The target is the FdxN element excision controlling factor protein of Leptolyngbya sp. NIES-2104. The site lies toward its C-terminus and consists mainly of helical segments and neighbouring loops.

Target sequence: MSDRRYRNIILGVLQEIVARFQSTDSVRTVPVFDEAHNQYQILEIGWDESGNRIFQPIIHLELLEGKIWIQENVTDIDLAKELLEWDVDASDIVLGLHSPSLRRFSEYAID

Starting antibody Fv: VH: EVKLVESGGGLGQPGGSLRLSCATSGFKFDDYNMNWARQPPGKALEWLGFIGIKFQGETTEYSASVKGRFTISRDNSQGILYLQMNTLRAEDSATYYCARTDDFALDYWGQGTSVTVSS VL: DVLMTQTPLSLPVSLGDQASISCRFSQSPDDPDLNNMLEWYLQKSGQSPKLLIYKVSNRASGVPDRFSGSGSGTDFTLKISRVEAEDLGVYYCFQLLSNSFTFGGGTKLEIK

Predicted structure:
């Protein structure tokens, strides 16, 4: 498998998600893609209707040793299933947002 | 549509053996962790064990009540889950269910097969 | 050892009542992700169990919005806002404890 292929898949999936989550005047959806370090993040930046600060990653993917790590996902999107639809092997997806002991009960790689 | 059908239940003798099967259809069996559970007449459900997918090593976990006596295996080419029940005891009398794991939940269950171990 | 206690064992109701079922643990699990993996199942008489709620509060497909799950730490609750005849049966909580999945003892929801 090629890190370049998975990198392109990550970029494609996340760009599609950013397009779905269009920014408003008060809350922006901002991609932060660092291909040199294989860190791929979507941020929400702004203020909610109650005046509280919004500054948080809503999705974070990492490409580590040929595997895609889902490190954060606060959205309703099933990112692991999205990656499967883009032909990423289940054995190359790691649910990094879950502990190793819980991952062994998932359908994906433990590490 | 997802379907799980248990079979192989019936009368067993104390100290004897039975083998249960769970035939599956409507999903890619190879991609899912599988479970066995049971329910003695008039009692609560009891999870018995789990078998993982191939690329995780098809590792198994068992409840303390059956560990060492029962063995879970899977035939991915036929889409069949098995429960080998050895050293049967009267307390093994129950309805036995297979269930699929999806996203850490038992989302589909079979209708169950009845096992009676004579006392 | 973590003890899992489901209460009440029997919950008699009239149709249209609100019902509340509790699942409690003697201590929180060491892995904080496990607090988010509590599930509720309904088993109607003569039927196999059906998933109602997963990850504490998410309704499974086809489950009416009168069912709600909540809780954290050691205390979890299933609520039914208006009980209907089709809701009668035995409810089970379910969680991974020390690498072994465990059902609660069950709560029978039945007519007074």
């Amino acid at each position: 498998m090629s890190d370049r292929r998975y990198r392109n898949i990550i970029l494609g999936v996340l760009q599609e998600i950013v397009a779905r989550f269009q920014s408003t005047d008060s809350v922006r959806t901002v991609p932060v893609f660092d291909e040199a370090h294989n860190q791929y993040q979507i941020l929400e930046i702004g203020w909610d209707e109650s005046g509280n600060r919004i500054f948080q990653p809503i999705i974070h993917l990492e490409l580590l040793e040929g595997k895609i790590w889902i490190q954060e996902n606060v959205t309703d999107i099933d990112l692991a299933k999205e990656l499967l639809e883009w032909d990423v092997d289940a054995s190359d997806i790691v649910l990094g947002l879950h502990s190793p002991s819980l991952r062994r009960f998932s359908e994906y790689a433990i590490d | 549509e997802v379907k799980l059908v248990e079979s192989g239940g019936g009368l067993g003798q104390p100290g004897g053996s039975l083998r249960l099967s769970c035939a599956t259809s409507g999903f890619k069996f190879d991609d899912y962790n599988m479970n066995w559970a049971r329910q003695p007449p008039g009692k609560a459900l009891e999870w018995l064990g789990f078998i993982g997918i191939k690329f995780q090593g098809e590792t198994t976990e068992y409840s303390a009540s059956v560990k060492g006596r029962f063995t879970i295996s899977r035939d991915n080419s036929q889409g069949i889950l098995y429960l080998q029940m050895n050293t049967l005891r009267a307390e093994d009398s129950a309805t036995y269910y297979c269930a699929r794991t999806d996203d850490f939940a038992l989302d589909y269950w079979g209708q169950g097969t009845s096992v009676t171990v004579s006392s | 050892d973590v003890l899992m206690t489901q209460t009440p064992l029997s919950l008699p109701v009239s149709l249209g009542d609100q019902a509340s079922i509790s699942c409690r643990f003697s201590q929180s699990p060491d892995d904080p992700d496990l607090n988010n993996m509590l599930e509720w199942y309904l088993q109607k008489s003569g039927q196999s169990p059906k998933l109602l709620i997963y990850k504490v509060s998410n309704r499974a497909s086809g489950v009416p919005d009168r069912f709600s799950g909540s809780g954290s730490g050691t205390d979890f609750t299933l609520k039914i806002s208006r009980v209907e005849a089709e809701d009668l049966g035995v409810y089970y909580c379910f969680q991974l404890l020390s690498n072994s999945f465990t059902f609660g003892g069950g709560t029978k929801l039945e007519i007074k």

Numbering is sequential along each chain. Antibody residues are marked heavy or light, and unmarked residues belong to the target. All structures and binding effects are computed in silico rather than measured. Each round mutates the working design, the best so far, and is compared with it.

Round 1 combines heavy F50H and F55S in CDR-H2. Heavy Phe50 rests against Phe105, and heavy Phe55 covers Ala90, Ser91 and Tyr108. The pair appears strongly unfavorable to predicted binding and is dropped. The histidine still meets Phe105, but the serine only grazes Ser91. Lost packing is a plausible cause, although the mutations are not separated.

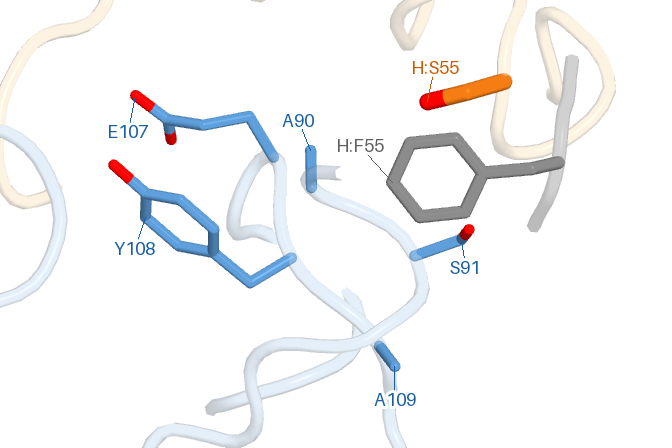
Heavy F55S beside Ala90, Ser91 and Tyr108, with the old side chain gray, the new one orange and target residues blue. In every panel, a dashed line is a polar contact in that particular model; the text follows the consensus of the predictions, so the two can differ.

Round 2 pairs heavy F55S with heavy I53L, whose original isoleucine lies against Glu107. Should both be made, recognition is expected to deteriorate, so neither is kept. The leucine preserves that contact, but the serine has no stable partner, and heavy Gln56 loses its hold on Ser106, Tyr108 and Ile110. Removing the ring may loosen the surrounding loop.

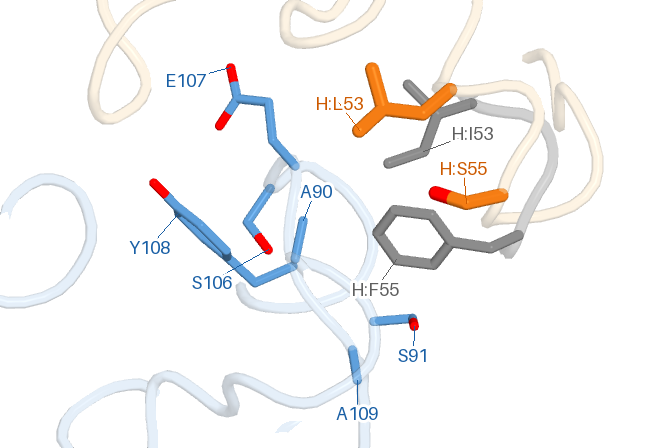
Heavy F55S and I53L near Ala90, Ser91, Glu107 and Tyr108.

Round 3 tests heavy D103K in CDR-H3, where the aspartate's backbone hydrogen-bonds to Glu107. According to the prediction, the binder is no better or worse at holding the target, and the aspartate stays. The lysine only brushes Asp78 and Glu107, apparently gaining little from their opposite charge.

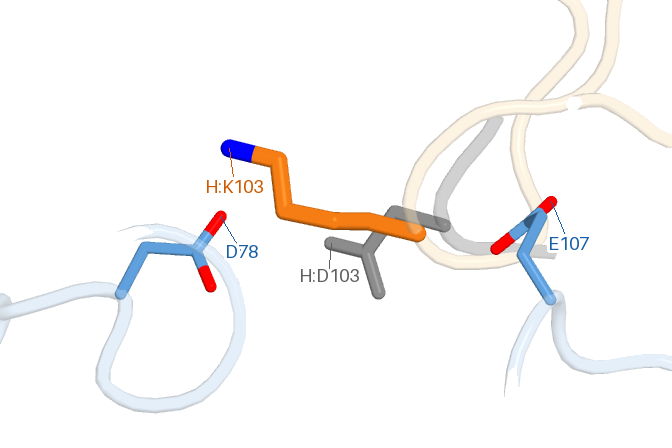
Heavy D103K with Asp78 and Glu107.

Round 4 makes heavy T59L, at a CDR-H2 threonine that skims Arg104. The mutation seems inconsequential for modelled binding and is set aside. Leucine remains just as peripheral, so its extra nonpolar surface probably goes unused.

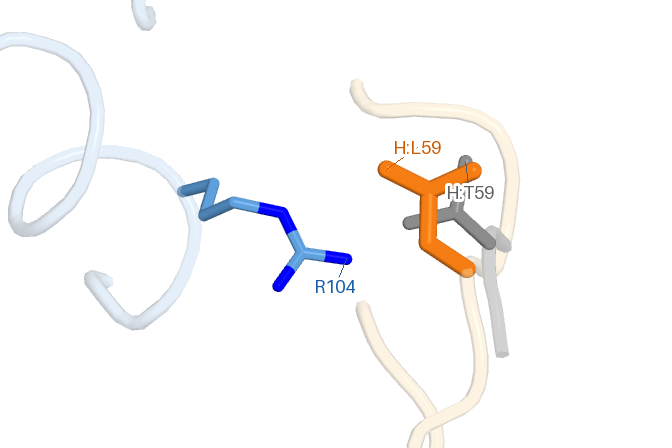
Heavy T59L with Arg104.

Round 5 introduces heavy F104Q, replacing a CDR-H3 ring that nestles among His98, Leu102, Phe105 and Ser106. With this change, recognition is predicted to deteriorate, and the phenylalanine is retained. Glutamine reaches only Phe105, while heavy Asn33 loses its bond to the Phe105 backbone and light Met37 leaves Leu102. A flexible polar side chain likely fills this largely hydrophobic hollow poorly.

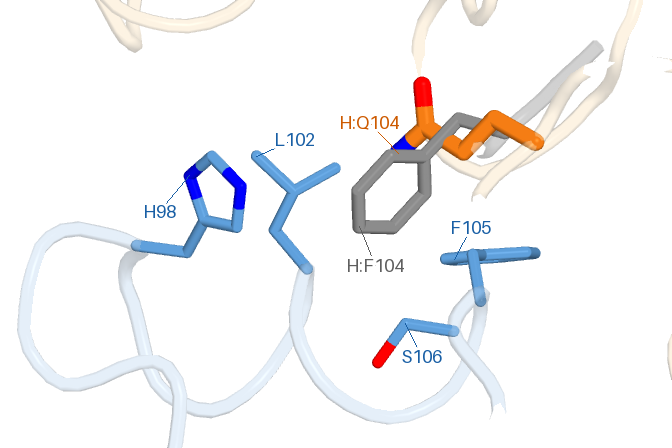
Heavy F104Q among His98, Leu102, Phe105 and Ser106.

Round 6 tests light L34F in CDR-L1, where the leucine makes marginal contact with Leu102. The prediction is that the binder holds the target better, and the mutation enters the working design. The phenylalanine lies against Ser101, Leu102 and Phe105, probably burying helix surface that the smaller leucine leaves exposed.

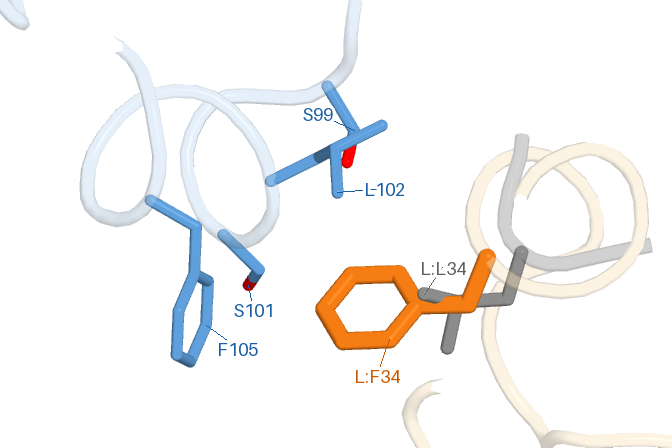
Light L34F beside Ser101, Leu102 and Phe105.

Round 7 makes heavy D31H, at a CDR-H1 aspartate on the fringe of Glu107. It appears immaterial to computed binding and is not adopted. Histidine stays equally distant, and heavy Asn33 gives up a hydrogen bond to Glu107 without evident cost.

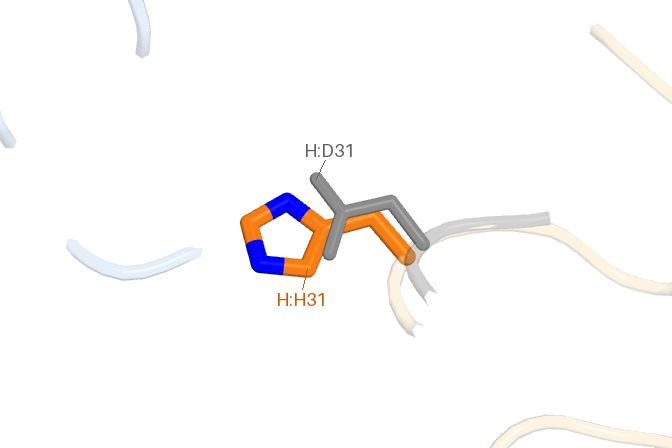
Heavy D31H, with no target residue close enough to draw.

Round 8 reverses a CDR-H3 charge with heavy D102R. The aspartate forms a salt bridge with Lys81 but sits near the like-charged Glu107. Should the mutation be made, recognition is expected to continue unaltered, so the aspartate remains. Arginine bridges to Asp78 but sits near Lys81, seemingly exchanging one mix of attraction and repulsion for another.

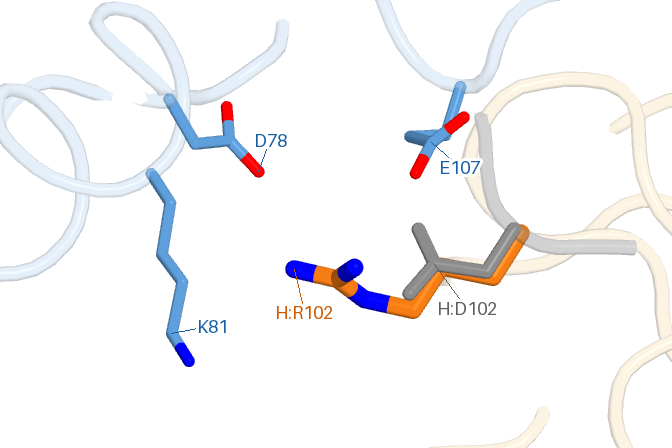
Heavy D102R with Asp78, Lys81 and Glu107.

Round 9 combines heavy Y32W, F50H and F55I. The tyrosine grazes Glu107, heavy Phe50 meets Phe105, and heavy Phe55 spans Ala90, Ser91 and Tyr108. By the prediction, the binder becomes worse at holding the target, and the set is discarded. Tryptophan settles against Glu107 and the other replacements keep their partners, but light Phe34 slips off Phe105. These contacts do not clearly explain the decline or assign it to one mutation.

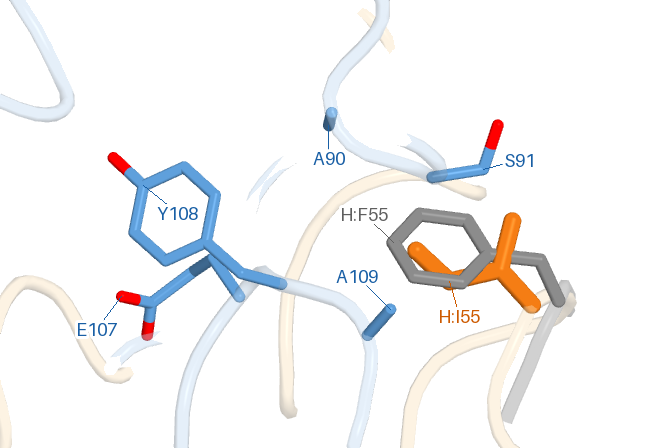
Heavy F55I beside Ala90, Ser91 and Tyr108.

Round 10 pairs heavy I53V and Q56K in CDR-H2. The isoleucine touches Glu107, while the glutamine rests on Arg104 and Ile110 and hydrogen-bonds to the Ser106 and Tyr108 backbone. Together they seem favorable to predicted binding, and both are carried forward. Valine keeps the Glu107 contact, lysine extends the backbone bonding to Arg103 and Arg104, and heavy Phe55 now also reaches Glu107 and Ala109. An ammonium group suits the exposed carbonyls at a helix end, which may explain the gain, though the valine could contribute.

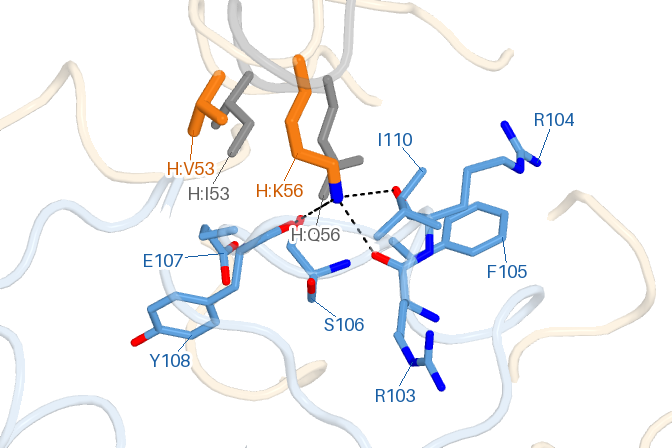
Heavy Q56K and I53V along Arg103, Arg104, Ser106, Glu107 and Tyr108.

Round 11 tests light F101H, at a CDR-L3 ring that adjoins Phe105. If it is made, modelled recognition stays about the same, and the working design is unchanged. Histidine keeps the contact, suggesting that a more polar ring can serve here.

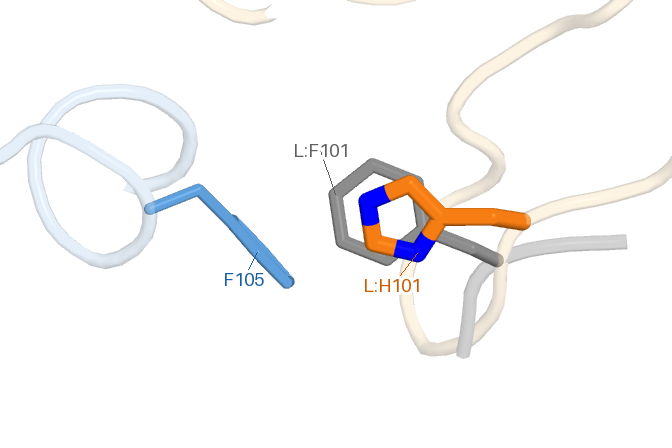
Light F101H with Phe105.

Round 12 makes heavy F55V alone. The phenylalanine at this stage covers Ala90, Ser91, Glu107, Tyr108 and Ala109. According to the prediction, the binder holds the target far worse, and the mutation is rejected. Valine scarcely reaches Ser91, and heavy Asn33 loses its bonds to Glu107. This isolated change suggests that the patch needs a broad side chain, consistent with the earlier serine and isoleucine combinations.

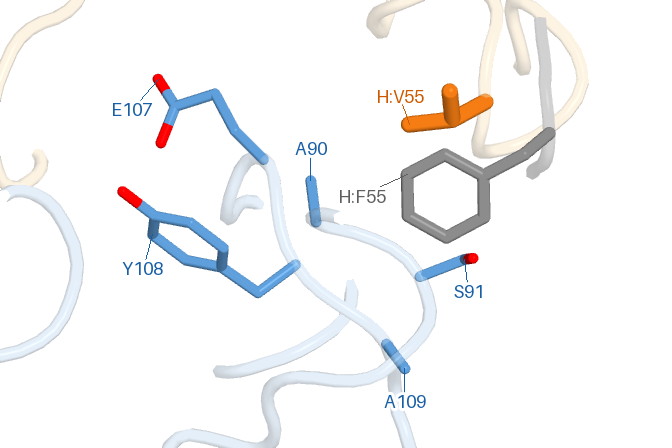
Heavy F55V near Ala90, Ser91, Glu107, Tyr108 and Ala109.

Round 13 returns to heavy D31H, with the aspartate still at the edge of Glu107. It again seems inconsequential for predicted binding and is left out. Histidine adds no firm contact, and the loss of a heavy Asn33 bond to Glu107 is again tolerated.

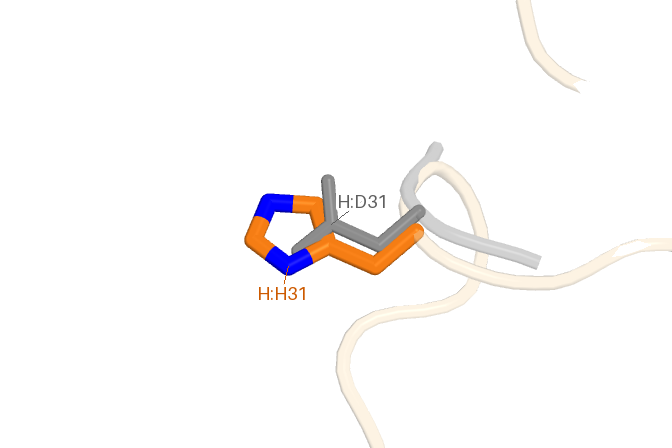
Heavy D31H, shown without target residues because none is near enough.

Round 14 combines heavy K56Q with light L96D and F101L. The lysine bonds to the backbone of Arg103, Arg104, Ser106 and Tyr108, and both CDR-L3 residues flank Phe105. Should all three be made, recognition is predicted to deteriorate sharply, so none is kept. Glutamine bonds only to Ser106 and Tyr108, aspartate barely reaches Phe105, and leucine has no lasting contact. Thinner backbone bonding and lost nonpolar cover for Phe105 may both contribute.

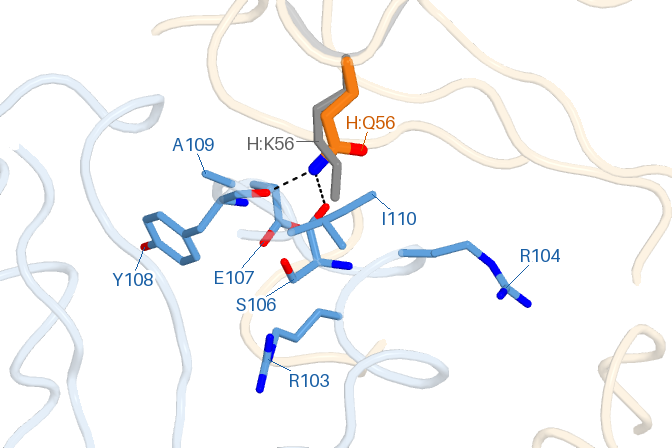
Heavy K56Q beside Arg103, Arg104, Ser106 and Tyr108.

Round 15 tests light P29S, at a CDR-L1 proline with no persistent target contact. The binder is computed to be no better or worse at holding the target, and the proline stays. Serine likewise finds no partner, which probably explains the indifference.

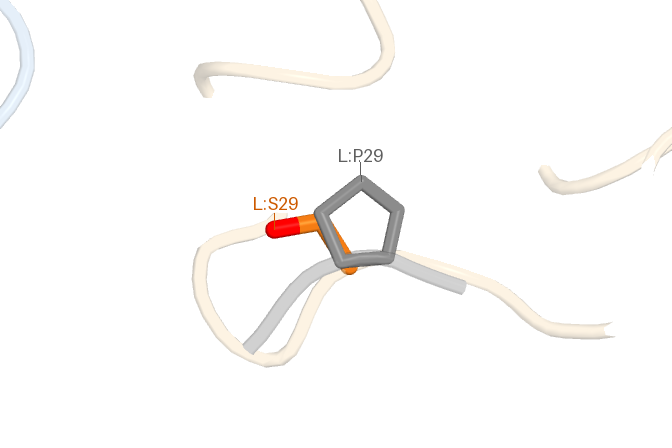
Light P29S, with no target residue near enough to show.

Round 16 combines heavy D102R and D103R with light L97T. Heavy Asp102 bridges to Lys81, heavy Asp103 now only skims Glu107, and the CDR-L3 leucine has no stable contact. The combination appears favorable to modelled binding and joins the working design. Both arginines lie against Asp78 and form salt bridges with it, and heavy Arg103 also bonds to the Asp76 backbone. Heavy Arg102 sits near the like-charged Lys81, and the threonine grazes Phe105. Complementing the acidic loop is a likely reason, but no mutation can be credited individually, and heavy D102R alone was neutral in an earlier design.

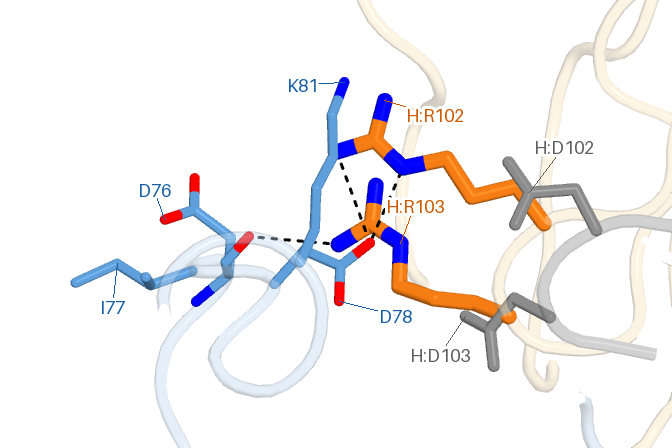
Heavy D102R and D103R with Asp76, Asp78 and Lys81.

Round 17 makes light S98L in CDR-L3, where the serine's backbone hydrogen-bonds to Arg104. With this mutation, recognition is expected to remain about the same, and the serine is retained. Leucine loses the bond and only brushes Phe105, suggesting that the position contributes little.

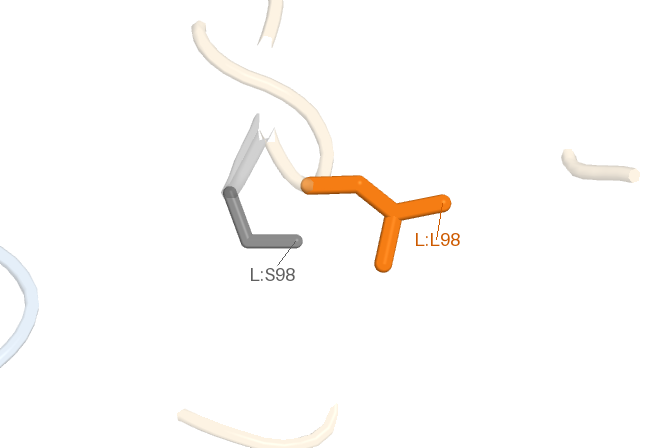
Light S98L, with no target residue within drawing distance.

The best design overall is that of round 16, carrying heavy I53V, Q56K, D102R and D103R and light L34F and L97T. Its predicted binding is far better than that of the starting Fv, and its interface is modelled with confidence.

Final sequence: VH: EVKLVESGGGLGQPGGSLRLSCATSGFKFDDYNMNWARQPPGKALEWLGFIGVKFKGETTEYSASVKGRFTISRDNSQGILYLQMNTLRAEDSATYYCARTRRFALDYWGQGTSVTVSS VL: DVLMTQTPLSLPVSLGDQASISCRFSQSPDDPDFNNMLEWYLQKSGQSPKLLIYKVSNRASGVPDRFSGSGSGTDFTLKISRVEAEDLGVYYCFQLTSNSFTFGGGTKLEIK

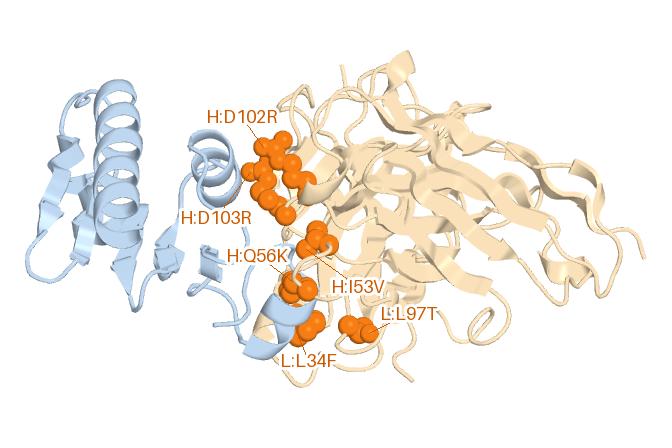
The final complex, with the target pale blue, the binder pale orange and side chains that differ from the start as orange spheres.

The predictions favor a binder that surrounds Leu102 and Phe105 with aromatic and other nonpolar side chains. Phenylalanines at heavy 104 and light 34 have the clearest support there, accompanied by heavy Phe50 and light Leu96. A further broad ring, heavy Phe55, suits the patch formed by Ala90, Ser91 and Glu107 to Ala109.

Around this core, the predictions favor lysine at heavy 56 facing the backbone from Arg103 to Tyr108, and arginines at heavy 102 and 103 facing Asp78, although these gains arise only in combinations. Heavy Asn33, heavy Glu61 and light Asp31 and Asp33 supply further polar contacts that remain untested. The changes to avoid are smaller side chains at heavy 55, a polar replacement such as glutamine at heavy 104, and probably loss of nonpolar cover around Phe105. The substitutions tried at heavy 31 and 59 and light 29 and 98 offer no predicted benefit.